Client: My target is a polymerase nucleotidyl transferase domain-containing protein from Betaproteobacteria: MLDLTPRQKAEVCAIVDAHLGRSRVRVFGSRAQRRAKPFSDLDLLVLGAPLGAALRGTLEEAFDESDLPFRVDIAEAALLSPAFRAAIEPQALPLG

The starting nanobody is: QVKLEESGGGSVQAGGSLRLSCAASGHIYSGDAWGWFRQVPGKEREGVARISTGSGSTWYADSVRDRFTISQDNAKNTVYLQMNSLKLEDTAIYYCTLILSKSSPGADPEFVWGQGTQVTVSS

Where does it sit?

Consultant: Mainly on loops. Target Phe39 is surrounded by binder Phe37, Arg50, Trp59, Ile99 and Phe111. CDR3 reaches target Asp41, Asp43 and Asp73, while CDR2 meets target Asp64. All structures and binding outcomes here are computer predictions, not measurements. Numbering is sequential along each chain, not an antibody scheme.

Client: How does R50V/S55N/S57K stack up against the starting template?

Consultant: Far behind in predicted binding. Binder Arg50 lies against target Phe39, and both serines hydrogen-bond to target Asp64. The variant has no reliable pose, so disruption of those patches is only an inference.

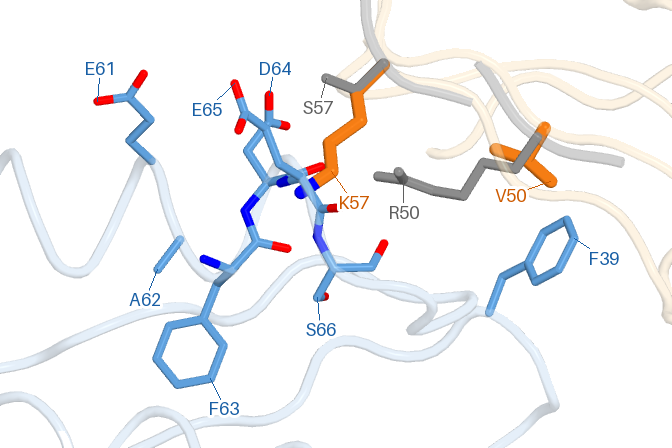
S57K and R50V overlaid on the template's pose near target Phe39 and Asp64, with old side chains gray, new ones orange and target residues blue. Dashes in these pictures mark polar contacts in a single prediction; the text goes by what most predictions agree on, which may be fewer bonds.

Client: True or false: S57R/A107G makes a weaker binder.

Consultant: True, it is predicted to be weaker. Binder Arg57 swaps serine's hydrogen bond to the target Asp64 side chain for a salt bridge and reaches the backbone of target Leu68. Neither residue at binder position 107 makes lasting contact. These contacts don't explain the loss.

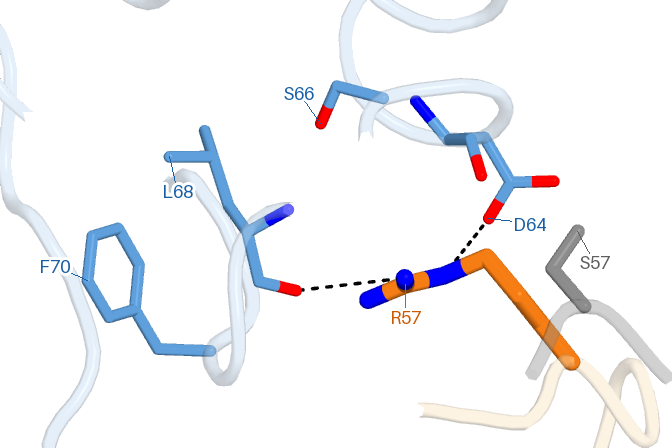
S57R beside target Asp64 and Leu68.

Client: Does K102H/P105Y leave binding intact?

Consultant: No, it severely impairs modelled binding. Binder Lys102 pairs with target Asp41, Asp43 and Asp73, while binder Pro105 rests on target Phe28, Ala75 and Phe84. The new pose is uncertain, but a shorter, mostly neutral histidine probably serves that acidic cluster poorly, and tyrosine may be too bulky.

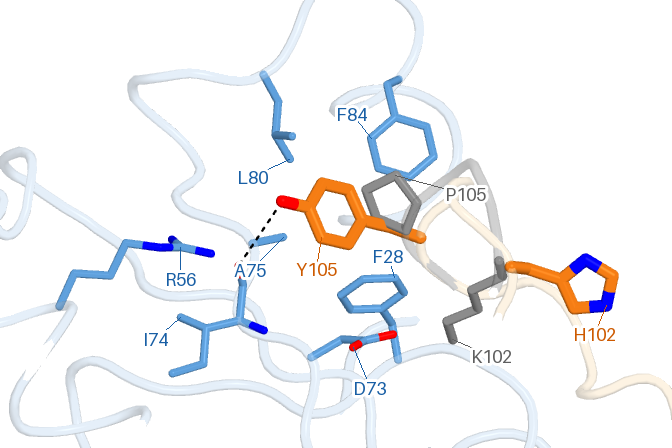
K102H and P105Y near target Asp73, Phe28 and Phe84.

Client: Quick question: does S55R/G106T/P109A bind better?

Consultant: No, it is expected to bind worse, and its placement is unclear. Binder Ser55 hydrogen-bonds to target Asp64, and binder Pro109 touches target Ser40. The binder's Gly106 backbone bonds to target Asp43, a fit that branched threonine might distort.

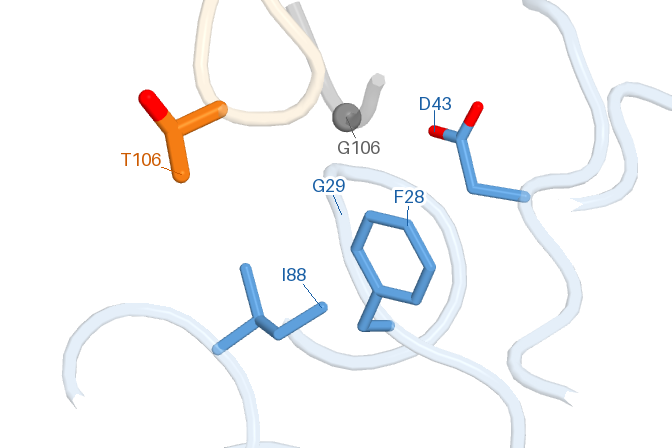
G106T near target Phe28 and Asp43.

Client: Is complex formation favoured or disfavoured by D32Q/S57R/P109N?

Consultant: Strongly favoured in the prediction, so this becomes the template. Binder Gln32 hydrogen-bonds to target Asp41, where aspartate made no stable contact. Binder Asn109 trades proline's contact with target Ser40 for bonds to that same Asp41, through both backbone and side chain. Neutral amides plausibly suit this acidic spot. Binder Arg57 forms a salt bridge with target Asp64, though binder Ser55 loses its bond there.

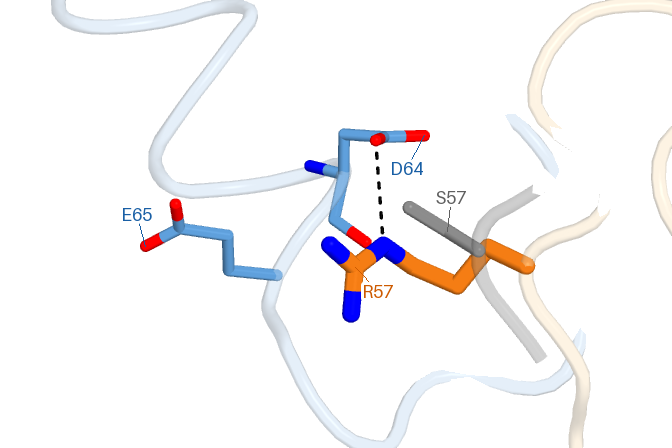
S57R beside target Asp64 and Glu65.

Client: How does G35E/R57G/N109S compare with that template?

Consultant: It is predicted to fall far behind, with no dependable pose. The side chains engaging target Asp64 and Asp41 are removed or shortened. Binder Gly35 also grazes target Phe39, so glutamate may push bulk and charge into a tight space.

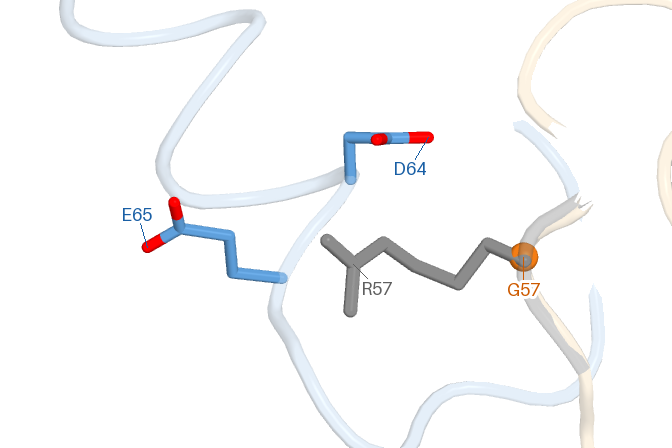
R57G overlaid on the template's pose beside target Asp64 and Glu65.

Client: True or false: Q32D/N109S weakens binding.

Consultant: True, computed binding drops sharply. Binder Ser109 still bonds to the backbone of target Asp41, but both positions lose their bonds to its side chain. Binder Arg57 remains, suggesting that the earlier gain owed more to one or both amides.

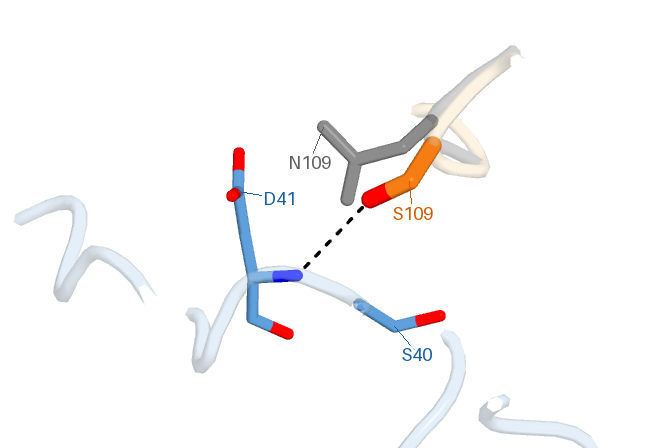
N109S beside target Ser40 and Asp41.

Client: Does binding survive N109E/F111W?

Consultant: Yes, it is predicted to be essentially untouched, and the template stays. Binder Trp111 covers target Lys37 and Phe39 as phenylalanine does. Binder Glu109 keeps the backbone bond to target Asp41 despite their like charges, and binder Gln32 switches to target Arg71. The bonds to that aspartate's side chain therefore seem replaceable.

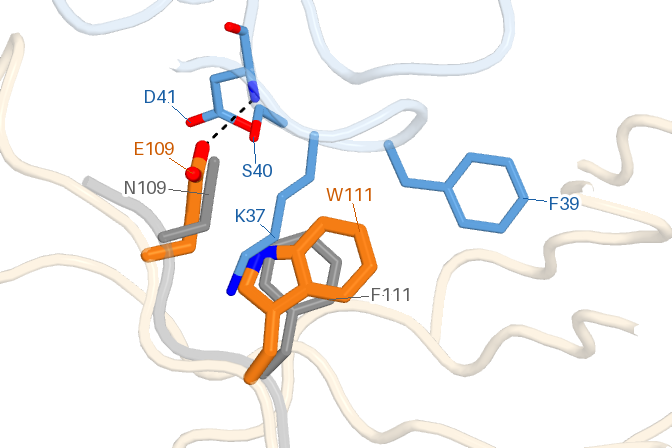
N109E and F111W along target Lys37, Phe39, Ser40 and Asp41.

Client: Does Q32N/R57H/D108K improve binding?

Consultant: No, modelled binding goes down. The shorter binder Asn32 misses target Asp41, and binder His57 loses the salt bridge to target Asp64. Reversing the charge of binder Asp108 removes its pairing with target Arg35. Any of these could contribute.

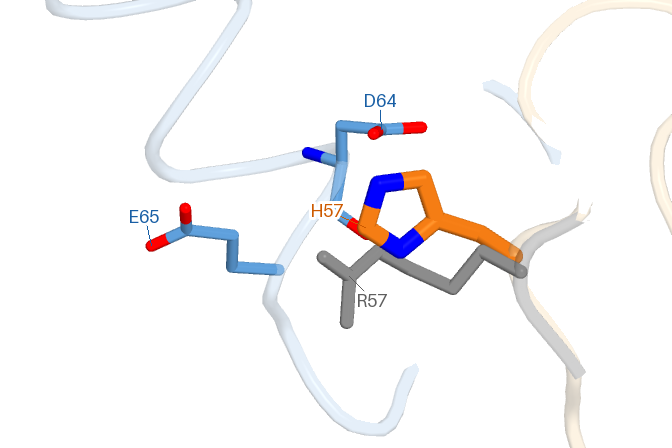
R57H beside target Asp64 and Glu65.

Client: Does W59Y/P105E favour or disfavour the complex?

Consultant: It heavily disfavours it in the model. Binder Tyr59 retains tryptophan's partners, target Phe39, Asp67, Leu68 and Pro69. Binder Glu105 keeps target Phe84 but loses target Phe28. A charge on that aromatic patch is a likely cost, though the smaller ring at 59 may matter too. New contacts from binder Asp108, including a salt bridge to target Lys37, don't compensate.

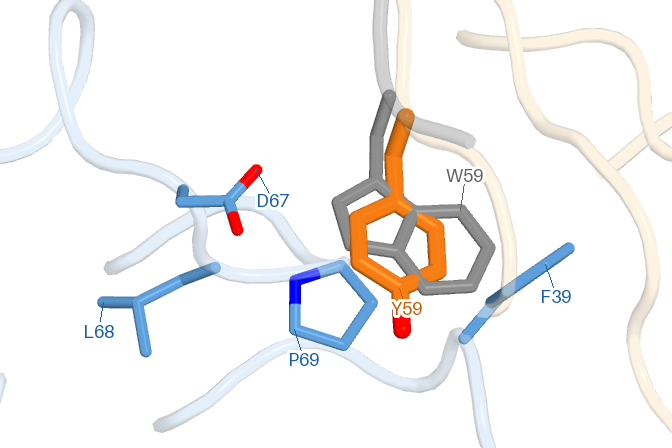
W59Y against target Phe39, Asp67, Leu68 and Pro69.

Client: Where does R50M/R57Y/W59M stand against the template?

Consultant: Far behind on computed binding, without a trustworthy pose. Binder Arg50 and Trp59 both press on target Phe39, and flexible methionines may be poor substitutes for their flat surfaces. Binder Tyr57 also cannot form a salt bridge with target Asp64.

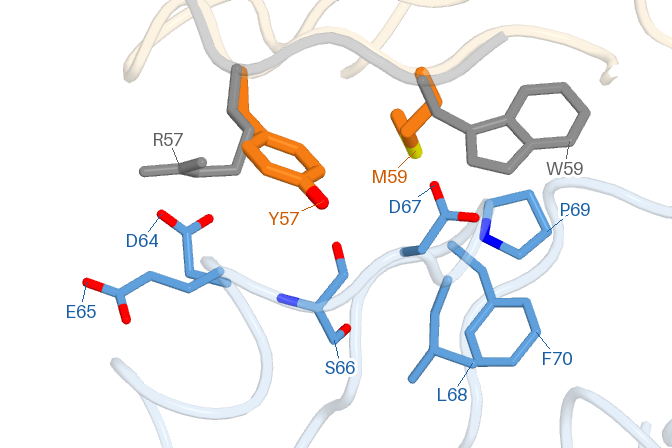
W59M and R57Y overlaid on the template's pose near target Asp64, Asp67 and Pro69.

Client: True or false: S103P/S104Y gives a weaker binder.

Consultant: False, it is predicted to be stronger and becomes the template. Neither serine holds the target steadily, nor does binder Pro103, and binder Tyr104 only brushes target Phe84. Proline may stiffen CDR3, or tyrosine may extend its hydrophobic surface, but this round cannot separate them.

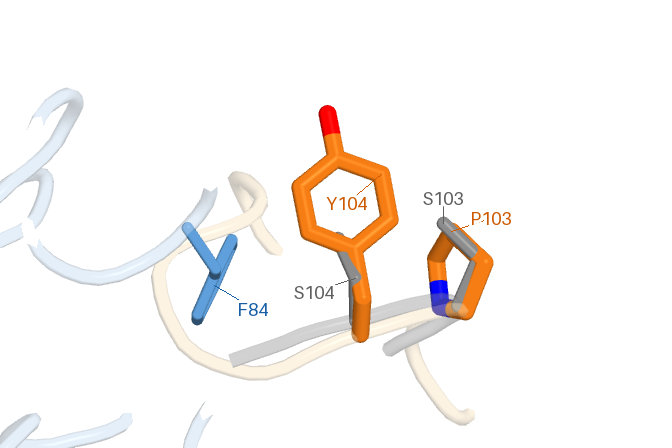
S103P and S104Y near target Phe84.

Client: Does Q32T/I99L/P105L preserve binding?

Consultant: No, expected binding suffers badly. The binder's Gln32 bond to target Asp41, Ile99 contact with target Phe39 and Pro105 contacts with target Phe28 and Phe84 are all at stake. Leucine preserves hydrophobicity, so shape may matter, but no firm pose supports that reading.

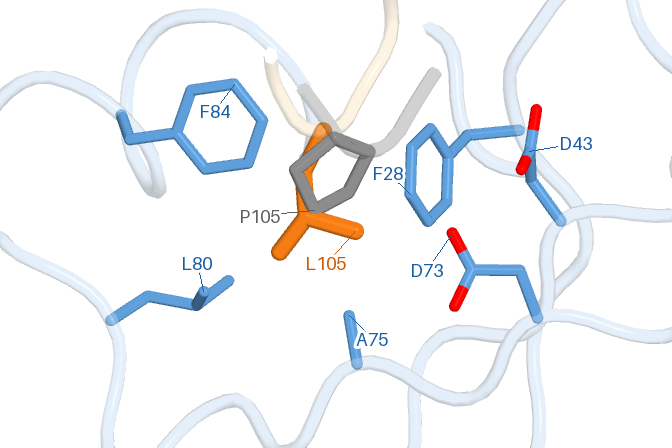
P105L near target Phe28, Ala75 and Phe84.

Client: Is binding any better with R57Y/I99V/G106P?

Consultant: No, it is predicted to be much worse, and the geometry is unresolved. Proline lacks the backbone NH that binder Gly106 can offer target Asp43. Valine may also cover less of target Phe39, and tyrosine may crowd target Asp64.

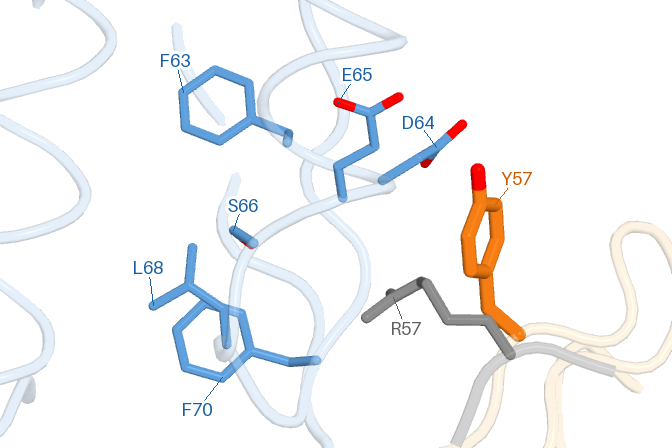
R57Y near target Phe63, Asp64 and Leu68.

Client: Is association favoured or disfavoured by S30N/T53V/R57S?

Consultant: Favoured, the model predicts, and these mutations join the template. Binder Arg57 has already lost its salt bridge to target Asp64 in the outgoing template. Restored Ser57 bonds to that aspartate's backbone and side chain, and binder Ser55 regains its bond too, so small hydroxyls appear to fit well. Binder Gln32 now leans on target Arg71. Binder positions 30 and 53 make no persistent contact before or after, but could help indirectly.

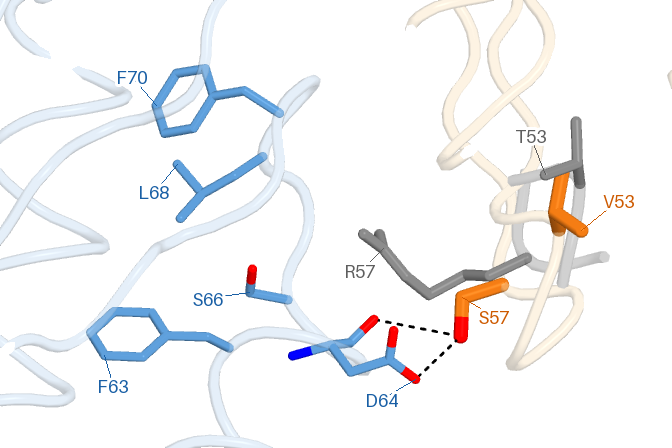
R57S and T53V with target Phe63, Asp64 and Phe70.

Client: How does D108T/F111I measure up?

Consultant: Behind the template in predicted binding. Binder Thr108 touches target Lys37 but reduces the salt bridge with target Arg35 to a hydrogen bond. Binder Ile111 loses phenylalanine's contact with target Phe39 and merely skims target Lys37 and Pro38. Losing either the charge or the ring could account for it.

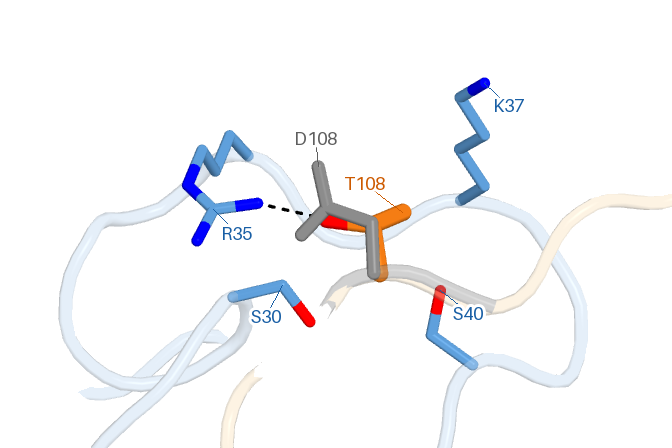
D108T near target Arg35 and Lys37.

Client: True or false: W59F/D108T/N109I weakens the binder.

Consultant: True, it is computed to be far weaker, with no settled pose. Binder Phe59 offers less surface to target Phe39 and Pro69, binder Thr108 lacks the charge for target Arg35, and isoleucine cannot reproduce the hydrogen bonds from binder Asn109's side chain to target Asp41. Their individual shares are unknown.

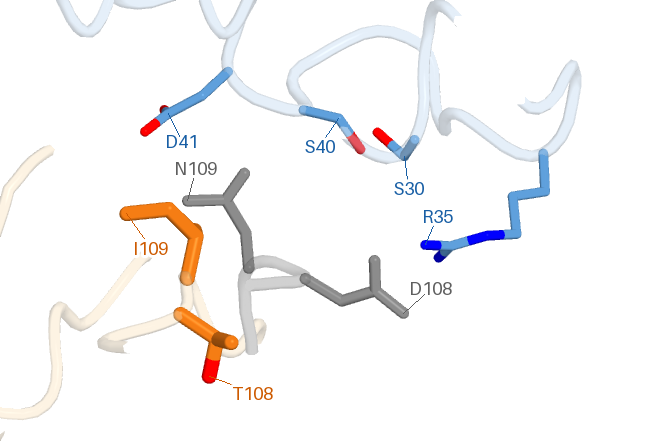
N109I and D108T overlaid on the template's pose near target Arg35 and Asp41.

Client: Which design comes out best?

Consultant: The one carrying S30N/D32Q/T53V/S103P/S104Y/P109N, with a confidently modelled interface and far better predicted binding than the start: QVKLEESGGGSVQAGGSLRLSCAASGHIYNGQAWGWFRQVPGKEREGVARISVGSGSTWYADSVRDRFTISQDNAKNTVYLQMNSLKLEDTAIYYCTLILSKPYPGADNEFVWGQGTQVTVSS

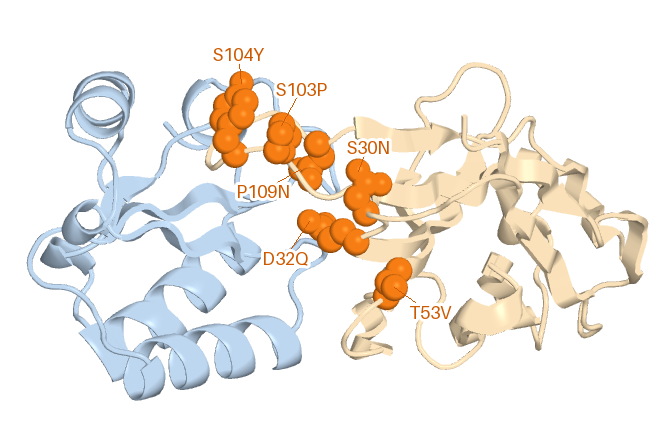
The final complex, with the target pale blue, the binder pale orange and side chains that differ from the start as orange spheres.

Client: So what does this target want from a binder?

Consultant: The predictions favour enclosing target Phe39 with binder Phe37, Arg50, Trp59, Ile99 and an aromatic residue at 111. A second hydrophobic patch sets binder Pro105 against target Phe28 and Phe84, with binder Tyr104 also on the latter.

Around these, they favour matched charges: binder Lys102 in the acidic cluster and binder Asp108 at target Arg35. Binder Asp62 and Arg65, never varied, pair with target Arg7 and Asp67. They also favour binder serines at 55 and 57 for target Asp64, glycine at 106 for target Asp43, glutamine at 32, and a hydrogen-bonding residue such as asparagine at 109 for target Asp41.

Because the mutations come in groups, each preference is an inference. With that caveat, the predictions argue against trimming the side chains around target Phe39, removing the binder's charges at 102 or 108, enlarging its Gly35 or Gly106, or putting bulk or charge in place of its Pro105.